Designing a nanobody against bacterial ribosomal protein uL24

The target is the large ribosomal subunit protein uL24: MALRIRTDDEVLVITGKDKGKTGKVLRVEADRDRVYVAGINIRTKHVKPVPGSSEPGGIVKEEAPVHVSNVALVDPKDGKPTRIRSEVRDGKKVRIAVRSGEVI

The starting binder is a nanobody of 115 residues: QVQLVESGGGLVQAGGSLRLSCAASGFTFSIAGNAWYRQAPGKEREWVAAILISTGSTKYADSVKGRFTISRDNAKNTVYLQMNSLKPEDTAVYYCYVYAGSEYWGQGTQVTVSA

Backbone model:
Amino acid sequence: MALRIRTDDEVLVITGKDKGKTGKVLRVEADRDRVYVAGINIRTKHVKPVPGSSEPGGIVKEEAPVHVSNVALVDPKDGKPTRIRSEVRDGKKVRIAVRSGEVI
Amino acid sequence: QVQLVESGGGLVQAGGSLRLSCAASGFTFSIAGNAWYRQAPGKEREWVAAILISTGSTKYADSVKGRFTISRDNAKNTVYLQMNSLKPEDTAVYYCYVYAGSEYWGQGTQVTVSA
């Protein structure tokens, strides 16, 4: 059973324009199989002023989501990409890097 | 061009301390993690410690827990291994390891702990 990627995981981008980059997971959209990863898939966005708001618009850069299939969890033993499995330790589910056996 | 430059090894008496450094440069992929391995004469290379770059998560081999501390200065792309309470059993060549799209190894630095 593969566990979902969680906020604060370290992931490696395995395909696309950001291939080879790593980052910390900022947010997970579990219902759409997407994640936001720090420094990954950065988009420049024009933000218009909201009618009735005193806040000005402008240009911002922010992470756009990437599909979970485009990233791999990173093995804590050496930083290589890994699959994960669940295991029960001390009565609690933990995520295990399949490559190394280390707890993520 | 890719470089890993290790330093900080040497001869120390048991109970002493050393700090190893490994500076990394020239990588086109991000460095996801840094690790230290060691190899004593006549033995296989063994994993010692690792740190993940984005999260700062650390792991240690049981034989060094509580005595060794891995840390990283991300601005300098440099990883450190602070080795305290050294024992003769810690005598080995210590190797810096980086994964950044491929595996990269340093040339090693000798640590010798005398009784």
């Amino acid at each position: 059973m593969a566990l979902r990627i969680r906020t604060d995981d370290e992931v490696l981008v395995i395909t696309g324009k950001d291939k080879g980059k790593t980052g910390k997971v900022l947010r997970v959209e579990a219902d759409r199989d997407r994640v936001y990863v720090a420094g990954i898939n950065i988009r420049t966005k024009h933000v218009k002023p909201v009618p009735g708001s005193s806040e000005p618009g402008g240009i911002v850069k922010e992470e756009a989501p990437v599909h979970v299939s485009n990233v791999a969890l990173v093995d804590p033993k050496d930083g290589k990409p890994t699959r994960i499995r669940s295991e029960v330790r001390d009565g609690k589910k933990v995520r295990i890097a399949v490559r190394s056996g280390e707890v993520i | 061009q890719v470089q890993l430059v290790e330093s900080g090894g040497g001869l120390v008496q048991a109970g002493g301390s050393l700090r190893l450094s490994c500076a990394a440069s020239g990588f086109t992929f991000s460095i996801a993690g840094n690790a230290w391995y060691r190899q004593a004469p006549g033995k296989e290379r063994e994993w010692v410690a690792a740190i993940l770059i984005s999260t700062g998560s650390t792991k240690y081999a049981d034989s060094v827990k509580g005595r060794f501390t891995i840390s990283r200065d991300n601005a300098k792309n440099t990883v450190y291994l602070q080795m305290n309470s050294l024992k003769p059993e810690d005598t080995a060549v210590y190797y810096c390891y980086v994964y950044a799209g491929s595996e990269y190894w340093g040339q090693g630095t000798q640590v010798t702990v005398s009784a």

The site spans the target's strand residues Glu10, Gly20 to Lys24 and Val74, its loop from Pro76 to Pro81, and its chain end around Val103. The nanobody meets it with three binding loops, CDR1, CDR2 and CDR3, and with framework residue Trp47. Numbering runs sequentially along each chain and follows no antibody scheme.

All structures and effects on binding here are computed, not measured. Each mutant is a nanobody made from the best design so far, called the parent, and is compared with it.

Which way does affinity shift with serine 30 to glutamine, threonine 55 to tyrosine and glutamate 103 to tyrosine? It likely drops sharply, and no reliable binding pose emerges. In the parent, Ser30 and Thr55 hydrogen bond to the target's Gly20 and Glu10 respectively, and Glu103 forms a salt bridge with its Lys80. All three loops change at once, so no single mutation can be blamed.

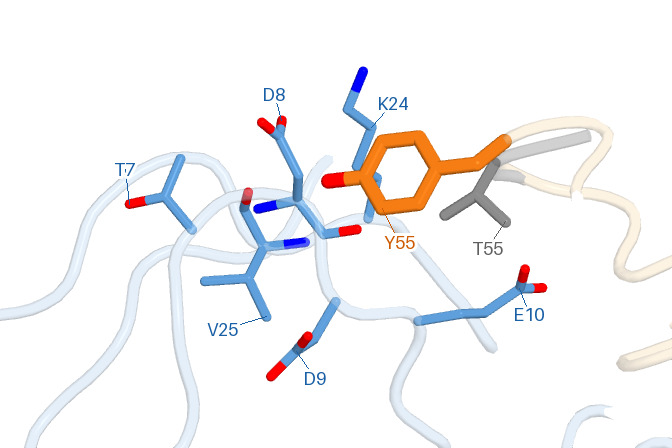
Threonine 55 to tyrosine, overlaid on the parent's pose, with the old side chain gray, the new one orange and target residues including Glu10 and Lys24 blue. Here and below, any dashes link polar atoms that lie close in one sampled model; the text goes by what most predictions agree on, which may be fewer bonds.

How does tyrosine 99 to threonine compare with the parent? It is predicted to bind far more weakly. In CDR3, Tyr99 lies against the target's Gly79, Lys80 and Pro81, whereas the mutant has no convincing fit. A short, branched threonine presumably cannot cover the surface that the ring does.

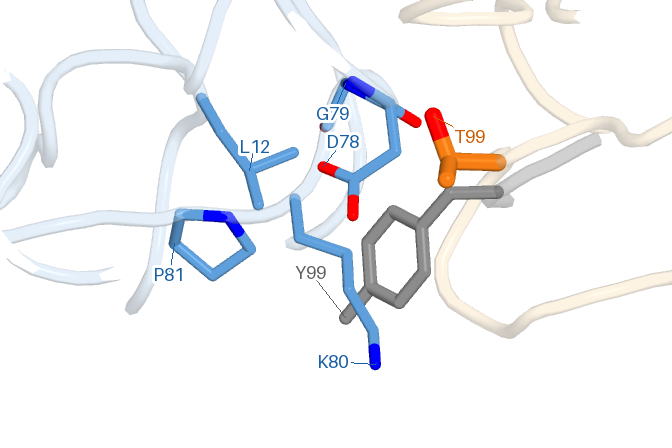
Tyrosine 99 to threonine, overlaid near target Gly79, Lys80 and Pro81.

What happens to binding with threonine 55 to tyrosine and tyrosine 99 to arginine? It likely falls steeply, leaving the pose uncertain. CDR2 trades a small hydrogen-bonding partner of target Glu10 for a bulky ring, while CDR3 trades its ring for a positive charge near target Lys80. Either could be harmful.

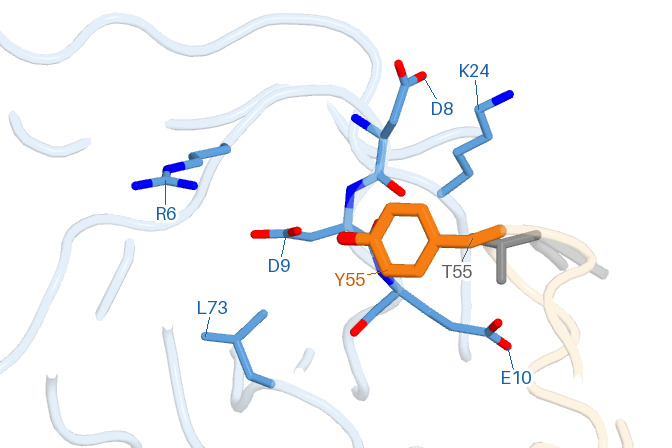
Threonine 55 to tyrosine, overlaid near target Asp8, Glu10 and Lys24.

In which direction does isoleucine 53 to valine move affinity? It likely rises, and this mutant becomes the parent. Either side chain at this CDR2 position only grazes target Glu10. Nearby, the binder's Ser54 gains a hydrogen bond to the backbone of target Gly23, although Ser54 and Ser30 lose their packing against target Lys24 and Thr22 respectively. The smaller valine may help indirectly, by letting the loop settle differently.

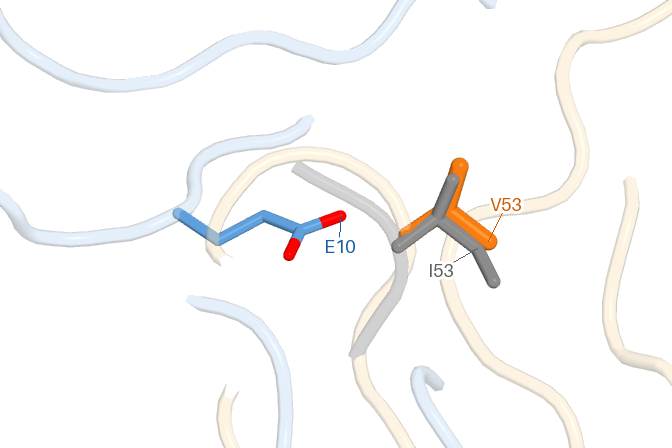
Isoleucine 53 to valine, beside target Glu10.

How does a mutant with alanine 50 to tyrosine and tyrosine 99 to glutamine fare? It probably falls far short of the parent, and its placement is unresolved. Ala50 in CDR2 rests against target Lys77, where tyrosine may be too large. Glutamine also removes the ring that covers the target's Gly79 to Pro81.

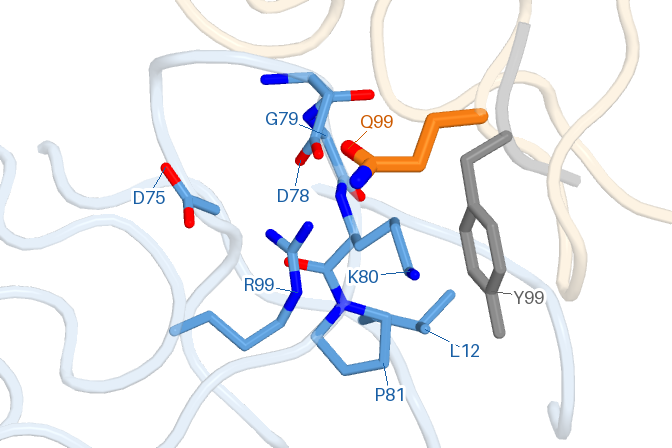
Tyrosine 99 to glutamine, overlaid near target Gly79, Lys80 and Pro81.

What do alanine 32 to glutamine and tyrosine 97 to leucine do to binding? It likely weakens greatly, with no dependable pose. The parent's Ala32 touches target Gly79, and its Tyr97 leans on target Asp78. Crowding from glutamine or loss of the aromatic face could spoil the fit against this loop.

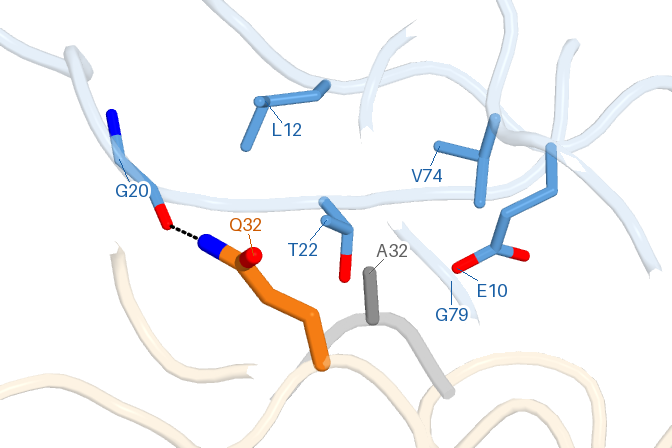
Alanine 32 to glutamine, near target Gly20, Thr22 and Gly79.

Where does affinity go with serine 30 to glycine, alanine 35 to leucine and leucine 52 to isoleucine? It likely goes far down, and no clear complex is predicted. Leu52 nestles against the target's Glu10, Val74 and Pro76, a fit that isoleucine's earlier branch may disturb. Glycine could also loosen CDR1 near target Gly20, and Leu35 adds bulk where alanine just brushes target Lys77.

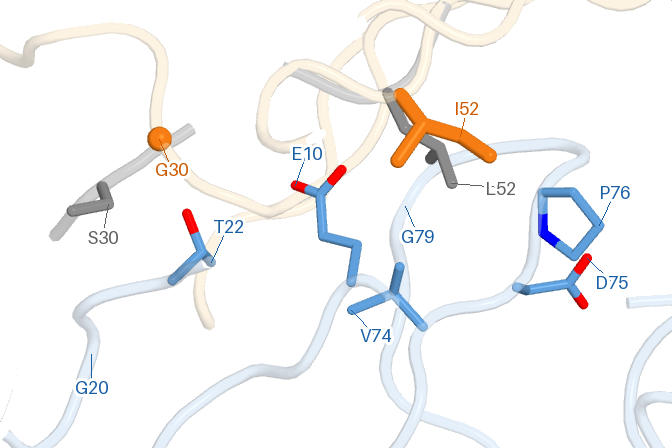
Leucine 52 to isoleucine and serine 30 to glycine, overlaid near target Glu10, Gly20, Val74 and Pro76.

How do serine 30 to proline and glutamate 103 to lysine measure up? The mutant probably underperforms the parent badly, and its pose is in doubt. Proline restricts the backbone and lacks an amide hydrogen, which may upset the backbone bond to target Gly20. Lysine replaces the salt bridge to target Lys80 with a likely repulsion.

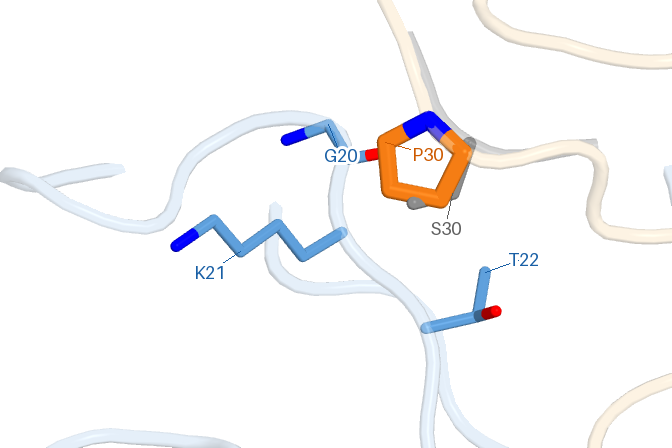
Serine 30 to proline, overlaid near target Gly20, Lys21 and Thr22.

What becomes of binding with serine 30 to aspartate, threonine 55 to valine and tyrosine 99 to serine? It likely drops a long way, with no trustworthy pose. Valine keeps threonine's shape but has no hydroxyl to offer target Glu10, and aspartate adds charge near target Lys21. Serine removes the ring at position 99, recalling the earlier threonine mutant, but the effects cannot be separated.

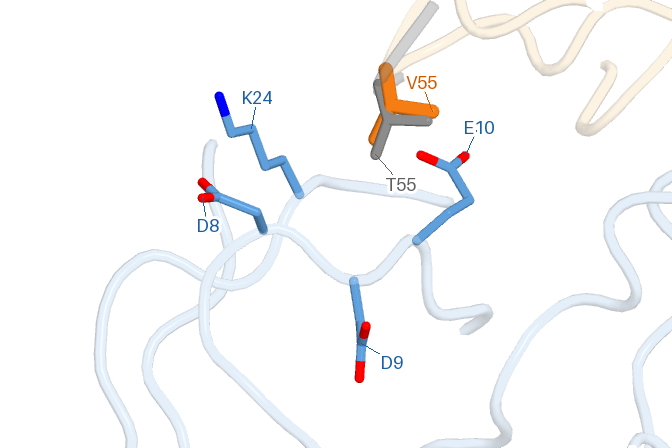
Threonine 55 to valine, near target Glu10 and Lys24.

Which way do glycine 33 to asparagine, threonine 55 to arginine and lysine 59 to asparagine push affinity? Likely steeply downward, and the nanobody cannot be placed reliably. Arginine might complement target Glu10 in charge, but is much longer than threonine. Asn59 may fall short of the target's Pro76 and Val103, which lysine reaches, and Asn33 may crowd its Asp78 and Gly79.

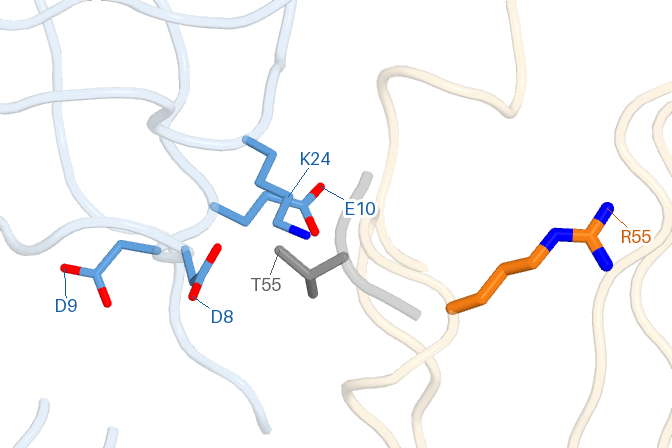
Threonine 55 to arginine, overlaid near target Asp9, Glu10 and Lys24.

How does glycine 33 to alanine compare with the parent? It is expected to bind about as well, and the parent is kept. This CDR1 residue only skims the target's Asp78 and Gly79 in both forms, so there seems to be room for a methyl group but little to gain from it alone.

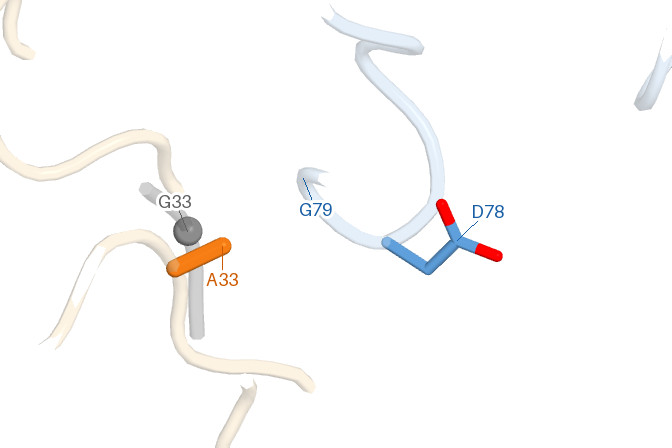
Glycine 33 to alanine, beside target Asp78 and Gly79.

What happens when glycine 33 to alanine joins serine 54 to alanine and lysine 59 to arginine? Binding likely goes up, and all three mutations pass into the new parent. Arg59 keeps lysine's packing against target Pro76 and its hydrogen bond to the backbone of target Val103, and adds a salt bridge to target Glu102. Ala54 gives up serine's side-chain hydrogen bonds to the target's Glu10, Thr22 and Gly23, but its backbone still bonds to Glu10. The binder's Tyr97 also gains a hydrogen bond to the backbone of target Asp78. The salt bridge is a plausible contributor, though neither Arg59 nor Ala54 is tested alone.

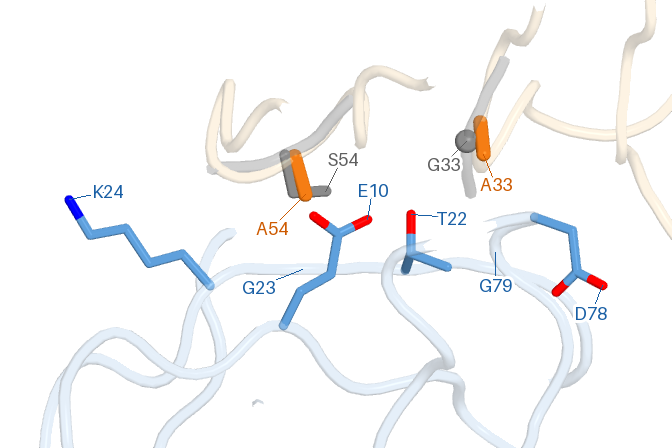
Serine 54 to alanine and glycine 33 to alanine, near target Glu10, Gly23, Asp78 and Gly79.

In which direction do phenylalanine 29 to serine and alanine 32 to asparagine shift affinity? It likely rises, and both CDR1 mutations are carried forward. Ala32 makes only glancing contacts in the parent, whereas Asn32 packs against target Thr22 and hydrogen bonds to both that residue and the backbone of target Gly20. A short amide seems well suited to these polar groups. Position 29 has no lasting contact before or after, though an indirect contribution remains possible.

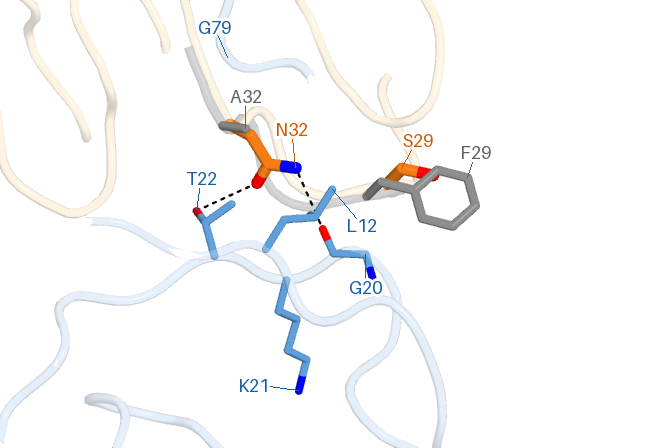
Alanine 32 to asparagine and phenylalanine 29 to serine, with target Gly20, Lys21 and Thr22.

How does the combination of threonine 55 to alanine, tyrosine 99 to phenylalanine and glutamate 103 to glutamine perform? Its predicted affinity is lower than the parent's. Phe99 preserves the packing along the target's Gly79 to Pro81. However, target Glu10 loses hydrogen bonds from the binder's Thr55 side chain and Ala54 backbone, and Gln103 offers target Lys80 a hydrogen bond in place of a salt bridge. These polar losses may explain the decline.

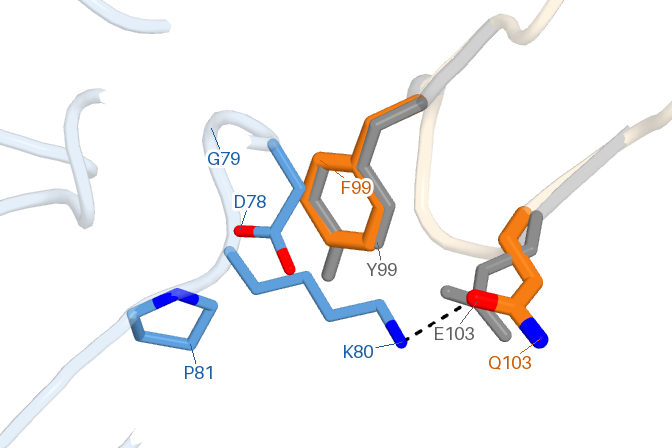
Tyrosine 99 to phenylalanine and glutamate 103 to glutamine, beside target Asp78 to Pro81.

What do serine 30 to asparagine and leucine 52 to glycine do to binding? It likely falls sharply. Position 30 remains at the fringe of the target's Gly20 and Lys21. Gly52, by contrast, loses contact with target Val74 and Pro76 and scarcely reaches Glu10, so lost hydrophobic packing is the likelier cause.

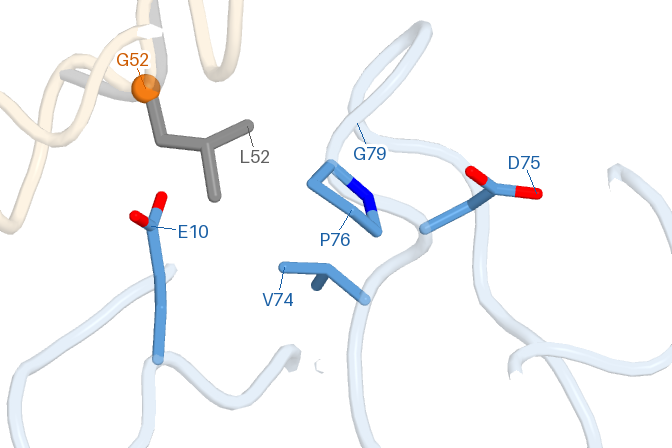
Leucine 52 to glycine, near target Glu10, Val74 and Pro76.

Which way does affinity move with alanine 33 to leucine and arginine 59 to isoleucine? It likely drops heavily, and no settled pose is found. Isoleucine cannot reproduce arginine's salt bridge to target Glu102 or its hydrogen bond to target Val103. Leucine may also overfill the space beside target Asp78 and Gly79.

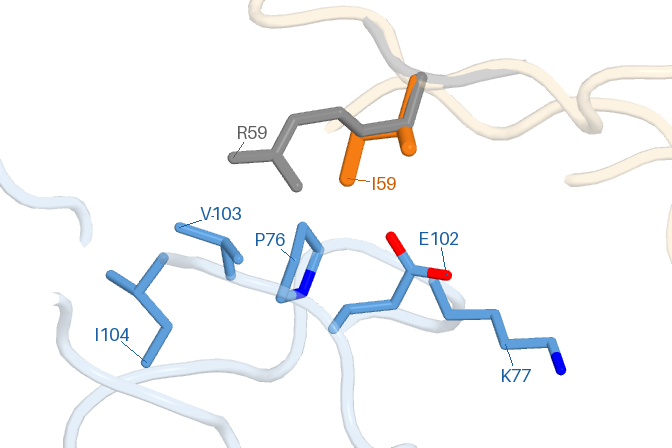
Arginine 59 to isoleucine, overlaid near target Pro76, Glu102 and Val103.

How do alanine 50 to aspartate and alanine 54 to serine compare with the parent? The mutant is predicted to be much weaker, with an uncertain pose. Earlier parents accommodate Ser54 beside target Glu10, so suspicion falls on Asp50, without proof. Although the neighboring target Lys77 is positive, burying a carboxylate where alanine packs may cost more than the attraction repays.

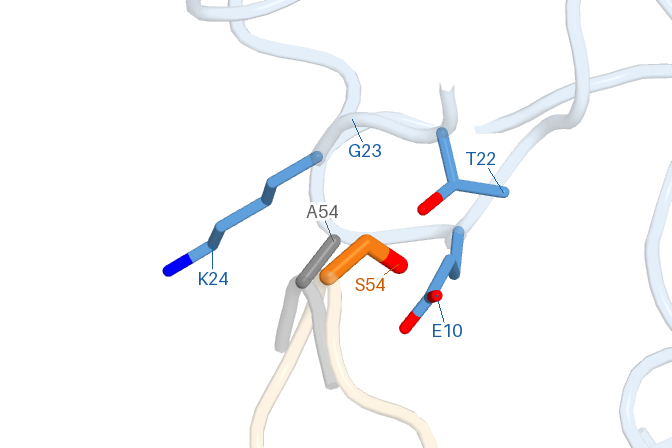
Alanine 54 to serine, overlaid near target Glu10, Thr22 and Gly23.

What happens to binding with alanine 33 to lysine and leucine 52 to phenylalanine? It likely goes far down, leaving no credible pose. Phenylalanine is hydrophobic but may not fit leucine's place against target Glu10, Val74 and Pro76. Lysine may be too long for position 33, despite the negative charge of target Asp78 nearby.

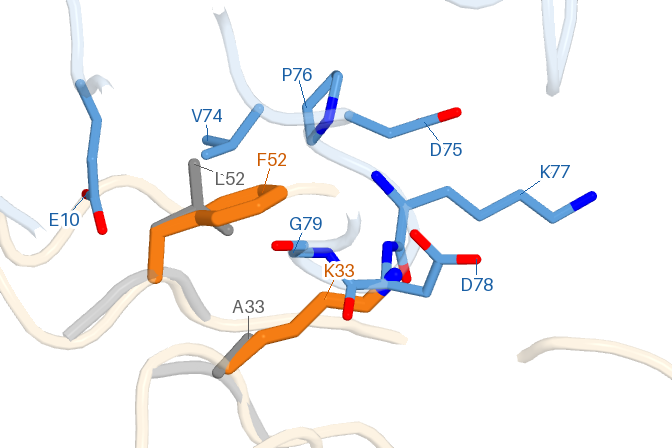
Leucine 52 to phenylalanine and alanine 33 to lysine, overlaid near target Val74, Pro76 and Asp78.

Where does tyrosine 99 to asparagine take affinity? Likely downward. Asn99 hydrogen bonds to the backbone of target Asp78 but gives up the packing along Gly79 to Pro81. Elsewhere, the binder's Arg59 loses its salt bridge to target Glu102, and Tyr97 its hydrogen bond to target Asp78. This suggests that the ring helps position the wider interface.

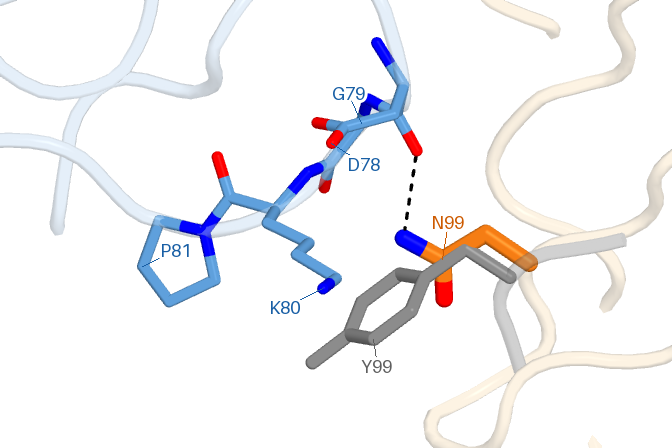
Tyrosine 99 to asparagine, beside target Asp78 to Pro81.

The best design overall combines phenylalanine 29 to serine, alanine 32 to asparagine, glycine 33 to alanine, isoleucine 53 to valine, serine 54 to alanine and lysine 59 to arginine. It is predicted to bind far better than the starting nanobody, with a confidently modelled interface.

Its sequence is: QVQLVESGGGLVQAGGSLRLSCAASGFTSSINANAWYRQAPGKEREWVAAILVATGSTRYADSVKGRFTISRDNAKNTVYLQMNSLKPEDTAVYYCYVYAGSEYWGQGTQVTVSA

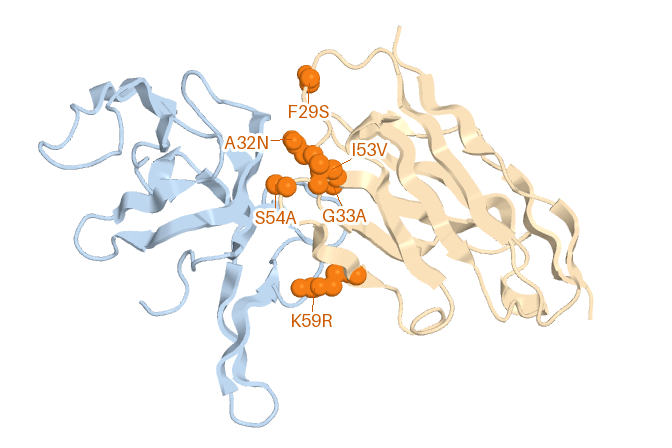
The final complex, with the target pale blue, the binder pale orange and the side chains that differ from the start as orange spheres.

For this target, the predictions favor a binder with close packing along the target's Val74 to Pro81. Leu52 supplies a hydrophobic side chain at one end and Tyr99 an aromatic ring at the other, the latter supported by two single mutations. Between them, Trp47 and Ala50 meet target Lys77, and Tyr97 meets target Asp78.

Around that core, they favor well-matched polar groups: Asn32 for the target's Gly20 and Thr22, the Thr55 hydroxyl for its Glu10, Arg59 for its Glu102 and Glu103 for its Lys80. Valine is preferred to isoleucine at binder position 53, and positions 33, 50 and 54 seem best kept small. The predictions argue against removing the ring at 99, reshaping Leu52, adding bulk at 33, 50 or 55, or giving up either salt bridge, although most of these cautions rest on mutations made in combination.